The target is a carboxylic ester hydrolase.

Target sequence: MKLSILSTVALSTAVAGLTCPTNSGGGCGQYPVSGLGARKQQIQSAGGTAKDLAIAMMETENMGTNYVYGDNKSDDAANFGIFKQNWGMLRASCSQFQGQSTADYNNGAVLNSNLEQDIQCRHESESFYGFQTWVAGHRNGESGLADPNTSDIALYMSAIEWTQQQLEGGSYLTDDTRFWVDVVPI

Starting minibinder sequence: MALVINDKSVEELLNISDEDFEEILELVEEAAEELGEDAEAAVEAYREDREEGFLVVVVDDKTGNKFLLPRKEVKKLIAEAGSWSNFTFYRV

Here is the predicted structure of the unmutated complex.
């Protein structure tokens, strides 16, 4: 056995069944989650795209809303829905929340129980901000809106795009397979 | 840049006539030229967003100042202020 086979350890990080996004910190992978295929189909039936699945999959293992209410935040910082959409961003960009203040954040909770509205707001918000700025605001809040072109945002966008690309192959839009990329959590 | 439009109510801005909209665009063009910005691009952002339904009335809740803005200027305003919390937003 040769030292080039110890390089298989470095190769296995690049080929752990997948080629990971460039600059992912702890790598990437896939594993089955019981019931996830049914959840993917439910989200797609409500209008979700492969990109929406990728975004939701990065937020929670089961693409659900069973996290702490508002993601344990309030006012403009509160998060709702399967994408953990930020209230400040929602009320500026999603038409159903027009005219609402930071203090009205509890009205965002409808997204926790209405997939169609949740997905529509995600689409409307992406159209409003553009994808890069949406990711930057989603991840970094107001400072992300001011400076969307940073290396952490580029990595997060790459993780979404990579996950979407995986989902679009084989049977992954409908099976129980979850993909992950190691990025800093919001 | 964000022009203050206090001579119209929120309701008037949400239902803005083509004539009033063109008057605002003339002011936008003039302001952009004064600042050395691309006046044609500034005006086009307004036209595109009005057509696509992304034009926004913004109220500064502290001052009562009102703005009619395309998406890119809303983002810039929030970024310069450092917070959504002082503003109320209405989609035109």
């Amino acid at each position: 056995m040769k030292l080039s086979i110890l390089s298989t350890v470095a190769l296995s990080t690049a080929v752990a069944g997948l080629t990971c996004p460039t600059n992912s910190g702890g790598g990437c992978g896939q594993y089955p989650v019981s019931g996830l295929g049914a959840r993917k189909q439910q989200i797609q039936s409500a209008g979700g795209t492969a990109k929406d699945l990728a975004i939701a999959m990065m937020e929670t293992e089961n693409m659900g809303t069973n996290y702490v209410y508002g993601d344990n935040k309030s006012d403009d910082a509160a998060n709702f829905g399967i994408f953990k959409q930020n209230w400040g961003m929602l009320r500026a960009s999603c038409s159903q929340f027009q005219g609402q203040s930071t203090a009205d954040y509890n009205n965002g909770a409808v997204l926790n129980s209405n997939l169609e509205q949740d997905i529509q707001c995600r689409h409307e918000s992406e159209s409003f901000y553009g994808f890069q700025t949406w990711v930057a605001g989603h991840r970094n809040g107001e400072s992300g809106l001011a400076d969307p072109n940073t290396s952490d945002i580029a990595l997060y966008m790459s993780a979404i795009e990579w996950t979407q690309q995986q989902l679009e192959g084989g049977s992954y839009l409908t099976d129980d397979t979850r993909f992950w990329v190691d990025v800093v959590p919001i | 840049m964000a022009l203050v439009i206090n001579d119209k109510s929120v309701e008037e801005l949400l239902n803005i006539s083509d004539e009033d909209f063109e008057e605002i665009l003339e002011l936008v063009e003039e302001a952009a030229e004064e600042l050395g910005e691309d006046a044609e691009a500034a005006v086009e952002a307004y036209r595109e967003d009005r057509e696509e339904g992304f034009l926004v009335v913004v109220v500064d809740d502290k001052t009562g100042n009102k703005f009619l803005l395309p998406r890119k200027e809303v983002k810039k305003l929030i970024a310069e202020a450092g917070s959504w919390s002082n503003f109320t937003f209405y989609r035109v």

Nothing here is measured by experiment: the structures and the effects on binding are all computational predictions.

Round 1 makes the mutation K75E in the binder's fourth helix. The lysine rests against target Y129 and donates a hydrogen bond to its backbone. The K75E form is predicted to grip the target far less tightly than its parent, meaning the best design so far, which here is the starting one. No reliable bound arrangement emerges, so there are no new contacts to read. A likely reason is that glutamate is shorter, cannot donate that hydrogen bond, and brings a negative charge to an aromatic surface. K75 stays.

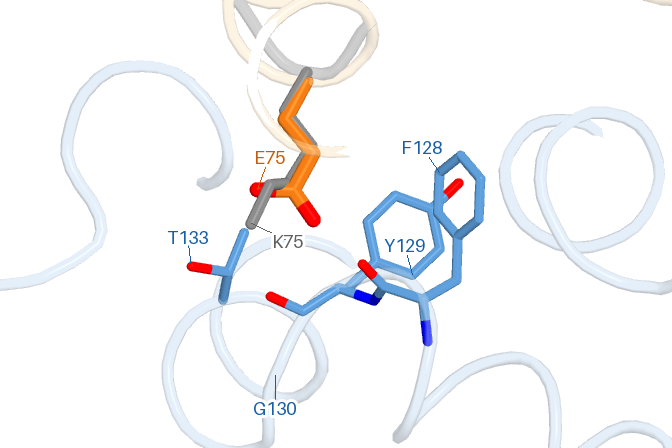
K75E laid onto the parent's pose, with the old side chain in gray, the new one in orange, and target F128, Y129, G130 and T133 in blue. Here and below, any dashes link polar atoms that lie close in one sampled model; the description keeps to bonds found in a majority of the models.

Round 2 tries V56I in the binder's first strand, where the valine lies against target F128. The variant shows a large loss of predicted affinity and is set aside. Its position on the target is uncertain. Isoleucine is also hydrophobic and only one methylene group larger, so we might infer that there is little spare room beside the target's ring.

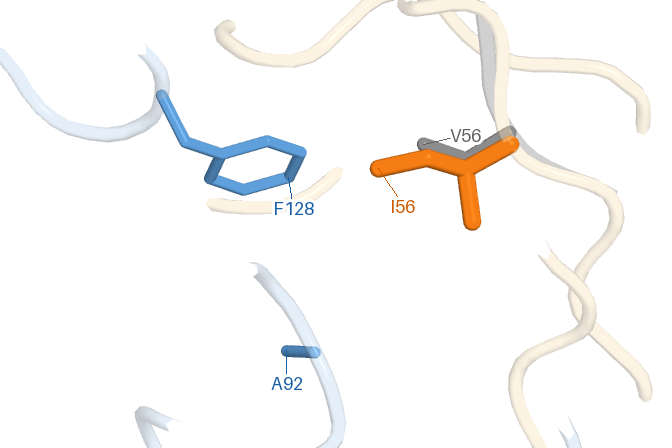
V56I overlaid on the parent's pose, with target A92 and F128.

Round 3 introduces G82E at a binder loop glycine that only grazes target E142. The mutant is expected to bind less avidly than the parent, and it is not kept. It cannot be placed on the target with confidence, but general chemistry suggests two causes. The new carboxylate may be repelled by target E142, or the loop may rely on backbone angles that glycine adopts more easily than other residues.

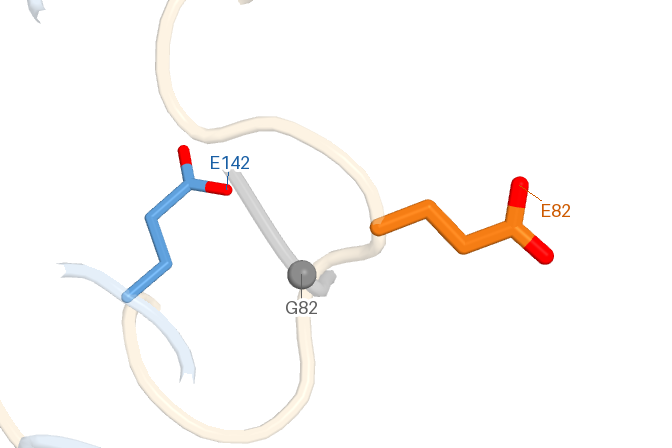
G82E beside target E142.

Round 4 makes F54L in another binder loop, where the phenylalanine sits against target S127 and F128. With F54L in place, predicted binding falls sharply, so the parent stands. There is no dependable complex to inspect. Leucine keeps the hydrophobic character but replaces a flat ring with a shorter, forked side chain, a shape that may fit this patch poorly.

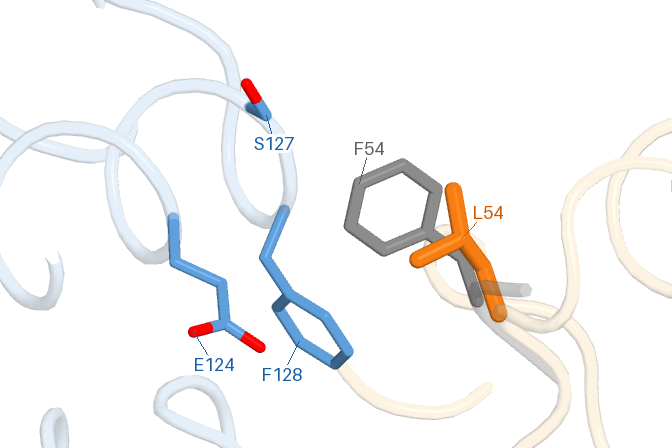
F54L superimposed on the parent's pose, with target E124, S127 and F128.

Round 5 tests L14R in the binder's first helix. The leucine has no lasting contact with the target. On this prediction, L14R would make binding stronger. The arginine forms a hydrogen bond with Q98, in a loop of the target. Its long side chain ends in several hydrogen bond donors, which probably lets it reach a polar partner that leucine cannot use. The L14R design becomes the parent.

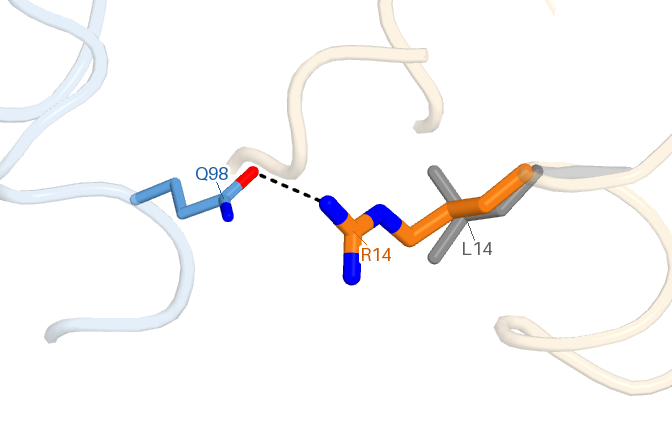
L14R with target Q98.

Round 6 returns to F54L, now with R14 present, again replacing the binder ring that meets target S127 and F128. In this variant, the modelled interaction is greatly weakened, and the mutation is dropped. Once more, no trustworthy bound position is found. The added hydrogen bond from binder R14 apparently cannot make up for what leucine costs here.

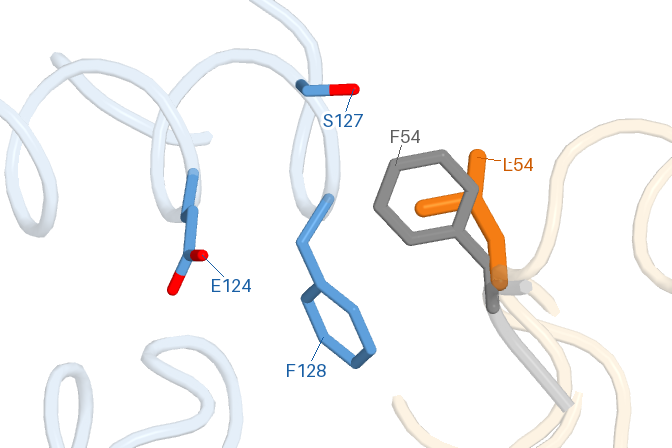
F54L near target E124, S127 and F128.

Round 7 combines I78L and F89W. Binder I78, in the fourth helix, touches target L145. Binder F89, in the third strand, lies against target R91 and A92 and shares a backbone-to-backbone hydrogen bond with target G99. The double mutant is predicted to hold the target much less tightly and is discarded. Its contacts cannot be read reliably. The larger tryptophan ring could push the strand off its backbone partner, or leucine's different branching could disturb the packing of the helix. Since the mutations come together, we cannot assign the loss to either.

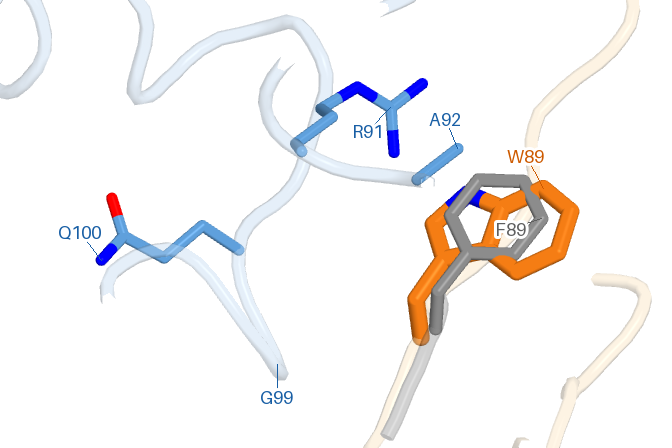
F89W in the double mutant, laid onto the parent's pose, with target R91, A92, G99 and Q100.

Round 8 makes F89H alone, changing the same binder ring over target R91 and A92. The result is a large loss in predicted affinity, and F89 is retained. The variant has no well-defined place on the target. Histidine has the same backbone groups to offer target G99, but its ring is smaller and more polar. This suggests that the site depends on the size and nonpolar face of phenylalanine, a reading that also fits round 7.

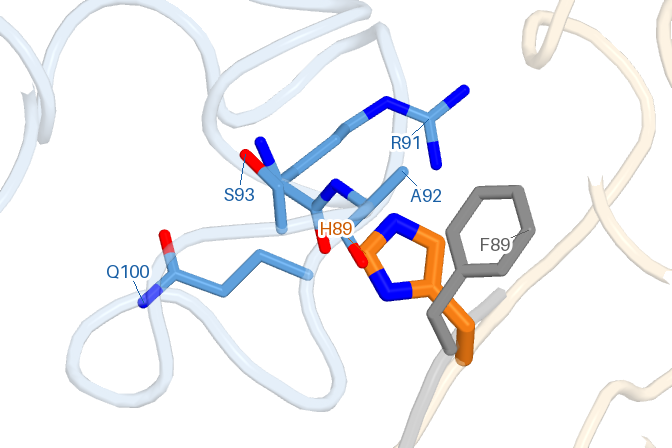
F89H overlaid on the parent's pose, with target R91, A92, S93 and Q100.

Round 9 reverses a charge with K62E, at a binder loop position that makes no regular contact with the target. By this calculation, the mutant should bind more avidly than the parent. The glutamate makes no regular contact either, so the contacts do not explain the result. An effect on overall charge or on the binder's own fold is possible, but that is conjecture. The parent now carries L14R and K62E.

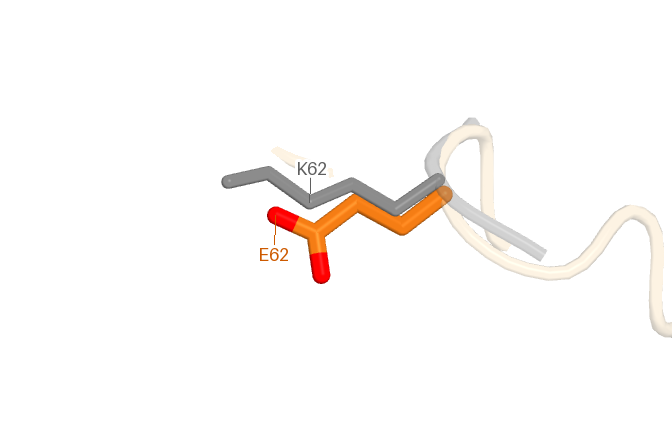
K62E, with no target residue close enough to be drawn.

Round 10 tries K75F, replacing the fourth-helix lysine that leans on target Y129 and hydrogen bonds to its backbone. With K75F in place, computed binding rises. Phenylalanine gives up the hydrogen bond but lies against target F128, Y129 and T133. Other contacts shift as well. Binder R71 gains a hydrogen bond to the backbone of target F128, and binder I78 now meets target E142. Meanwhile, binder V74 leaves target F128, and binder R91 loses a salt bridge that it makes with target E124 in the parent.

Compare this with round 1. Both mutations remove the lysine's hydrogen bond, yet the predictions go in opposite directions. The likely difference is that a nonpolar ring covers this aromatic patch well enough to repay the loss, whereas a carboxylate is costly to bury there. K75F is carried forward.

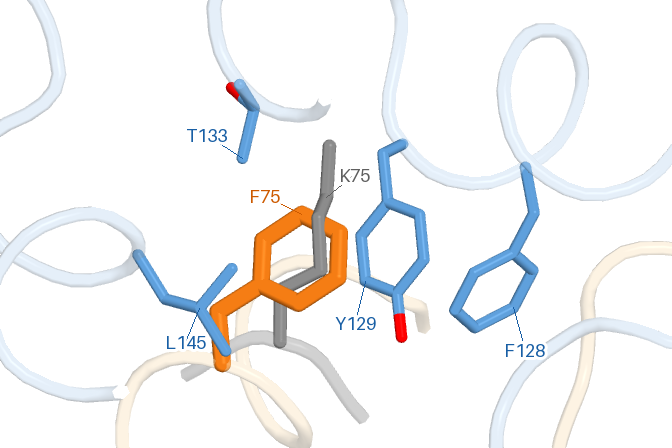
K75F among target F128, Y129, T133 and L145.

Round 11 makes F54E, putting an acid in place of the binder ring that contacts target S127 and F128. On this prediction, F54E would make binding weaker, so the parent is unchanged. The glutamate only brushes those two residues, and the lost packing is a plausible cause. Notice that the drop is less severe than with leucine. The parents differ, but this cautions us against judging the position by hydrophobicity alone.

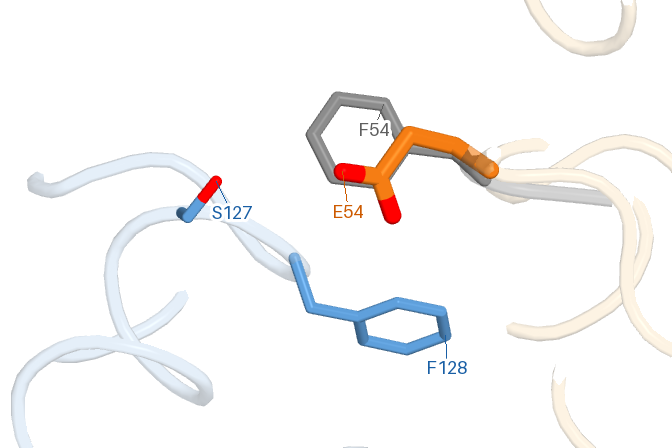
F54E with target S127 and F128.

Round 12 introduces R71G in the binder's fourth helix. The arginine lies along target F128 and hydrogen bonds to its backbone. In the R71G variant, the predicted interaction is much weakened, and R71 stays. Glycine hardly reaches target F128, and the changes spread: binder F54 loses its packing against that residue, and binder I78 comes away from target E142 and L145. A new hydrogen bond from the backbone of binder W84 to target E142 does not compensate. The arginine probably helps seat this whole side of the interface, and glycine's flexibility may also loosen the helix.

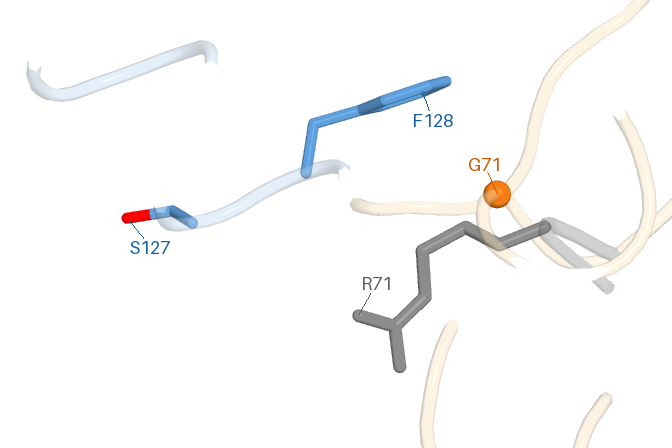
R71G beside target S127 and F128.

Round 13 pairs R14T with R71G. Binder R14 hydrogen bonds to target Q98, while binder R71 makes the contacts with target F128 just described. This form is predicted to grip the target far less tightly, and both arginines are kept. No credible complex emerges. Threonine may be too short to reach target Q98, but R71G alone already gives a large predicted loss, so we learn little about R14T itself.

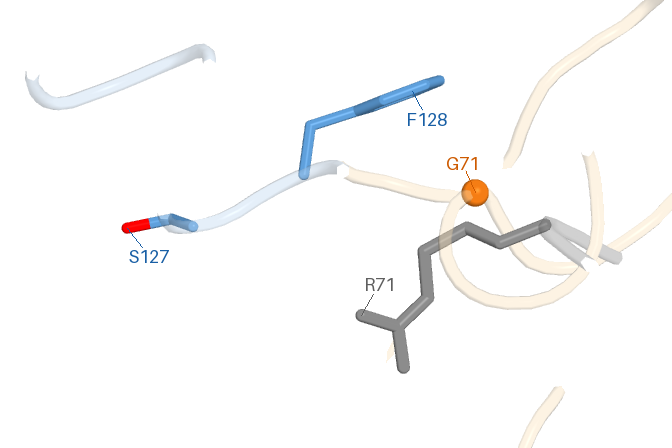
R71G in the R14T and R71G double mutant, with target S127 and F128.

Round 14 combines V56W and S83R. Binder V56 rests against target F128, and binder S83, in a loop, makes only glancing contact with target E142. The pair gives a large loss of predicted affinity and is not adopted. Without a dependable bound structure, we cannot tell whether the arginine finds the nearby acid. Crowding by tryptophan would agree with the V56I result, although S83R may also contribute.

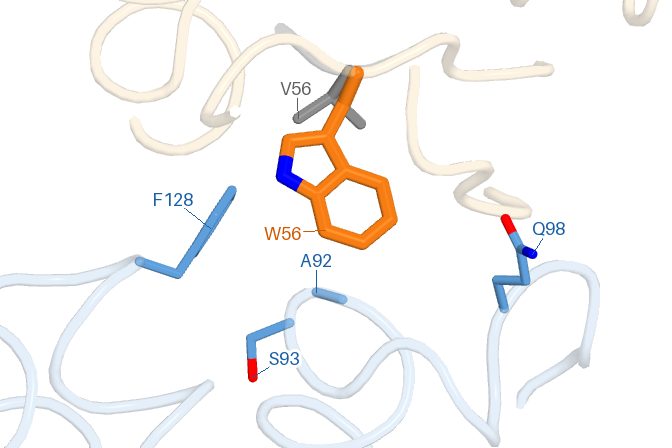
V56W in the double mutant, with target A92, S93, Q98 and F128.

Round 15 makes F54M and V56S together. Both of the original binder residues press against target F128, and F54 also meets target S127. The mutant is expected to bind more avidly than the parent. Methionine keeps the contacts with target S127 and F128, while serine only skims F128. Binder V74 regains its contact with target F128, binder R71 loses its hydrogen bond to that residue's backbone, and binder I78 no longer lies against target E142. Perhaps a flexible, unbranched methionine and a smaller neighbor let the binder settle differently around the target's ring. Neither mutation is tested alone, so the credit belongs to the pair, and both are kept.

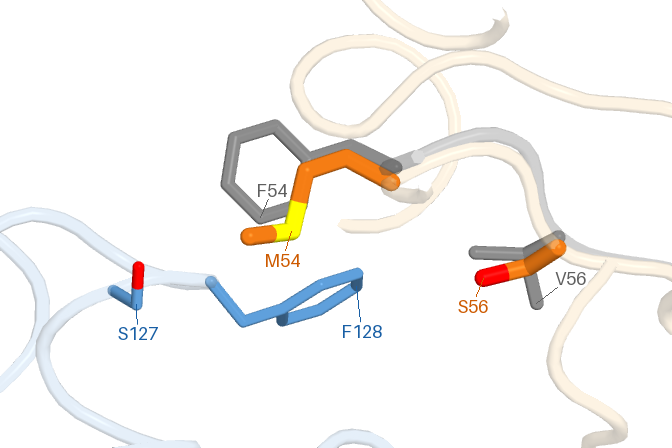
F54M and V56S with target S127 and F128.

The best design overall is this one, carrying L14R, F54M, V56S, K62E and K75F. It is predicted to bind far better than the starting design, and its interface is modelled with confidence.

Final sequence: MALVINDKSVEELRNISDEDFEEILELVEEAAEELGEDAEAAVEAYREDREEGMLSVVVDDETGNKFLLPRKEVFKLIAEAGSWSNFTFYRV

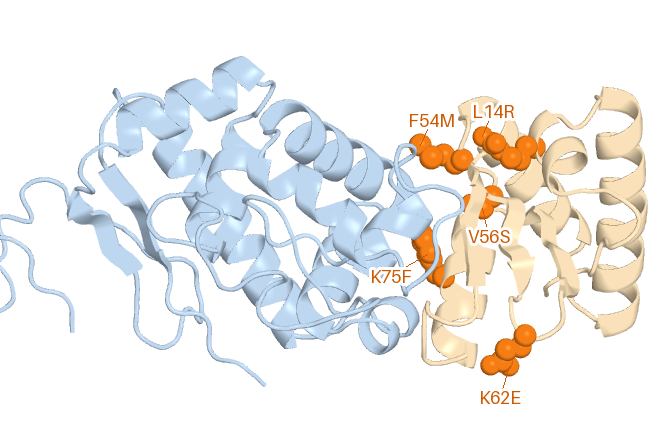
The whole final complex, with the target in pale blue, the binder in pale orange, and the side chains that differ from the start as orange spheres.

What does this target want from a binder? The predictions favor close, largely nonpolar packing around target F128 and Y129. On the binder, that means phenylalanine at 75, supported by V74, and arginine at 71, which in the final design lies against target F128 and hydrogen bonds to the backbone of target S127. Binder positions 54 and 56 are best treated as a pair: phenylalanine with valine serves, and methionine with serine is preferred.

Around target R91, A92 and G99, the predictions favor keeping phenylalanine at binder position 89, in a strand where binder F87, F89 and R91 all make backbone hydrogen bonds to the target. Binder W84 spans target G88, M89, G141, E142 and L145, while binder I78 and A79 meet target L145 and A146, respectively. These three look useful from their contacts, though none is mutated on its own. A long hydrogen bond donor at binder position 14 is favored for reaching target Q98, and glutamate at 62 is favored without any direct contact to account for it.

The predictions argue against acids at binder positions 54, 75 and 82, leucine at 54, added bulk at 56, glycine at 71 and histidine at 89. They also warn against assuming that a conservative mutation is safe, since beside target F128 even one extra methylene group brings a large predicted loss.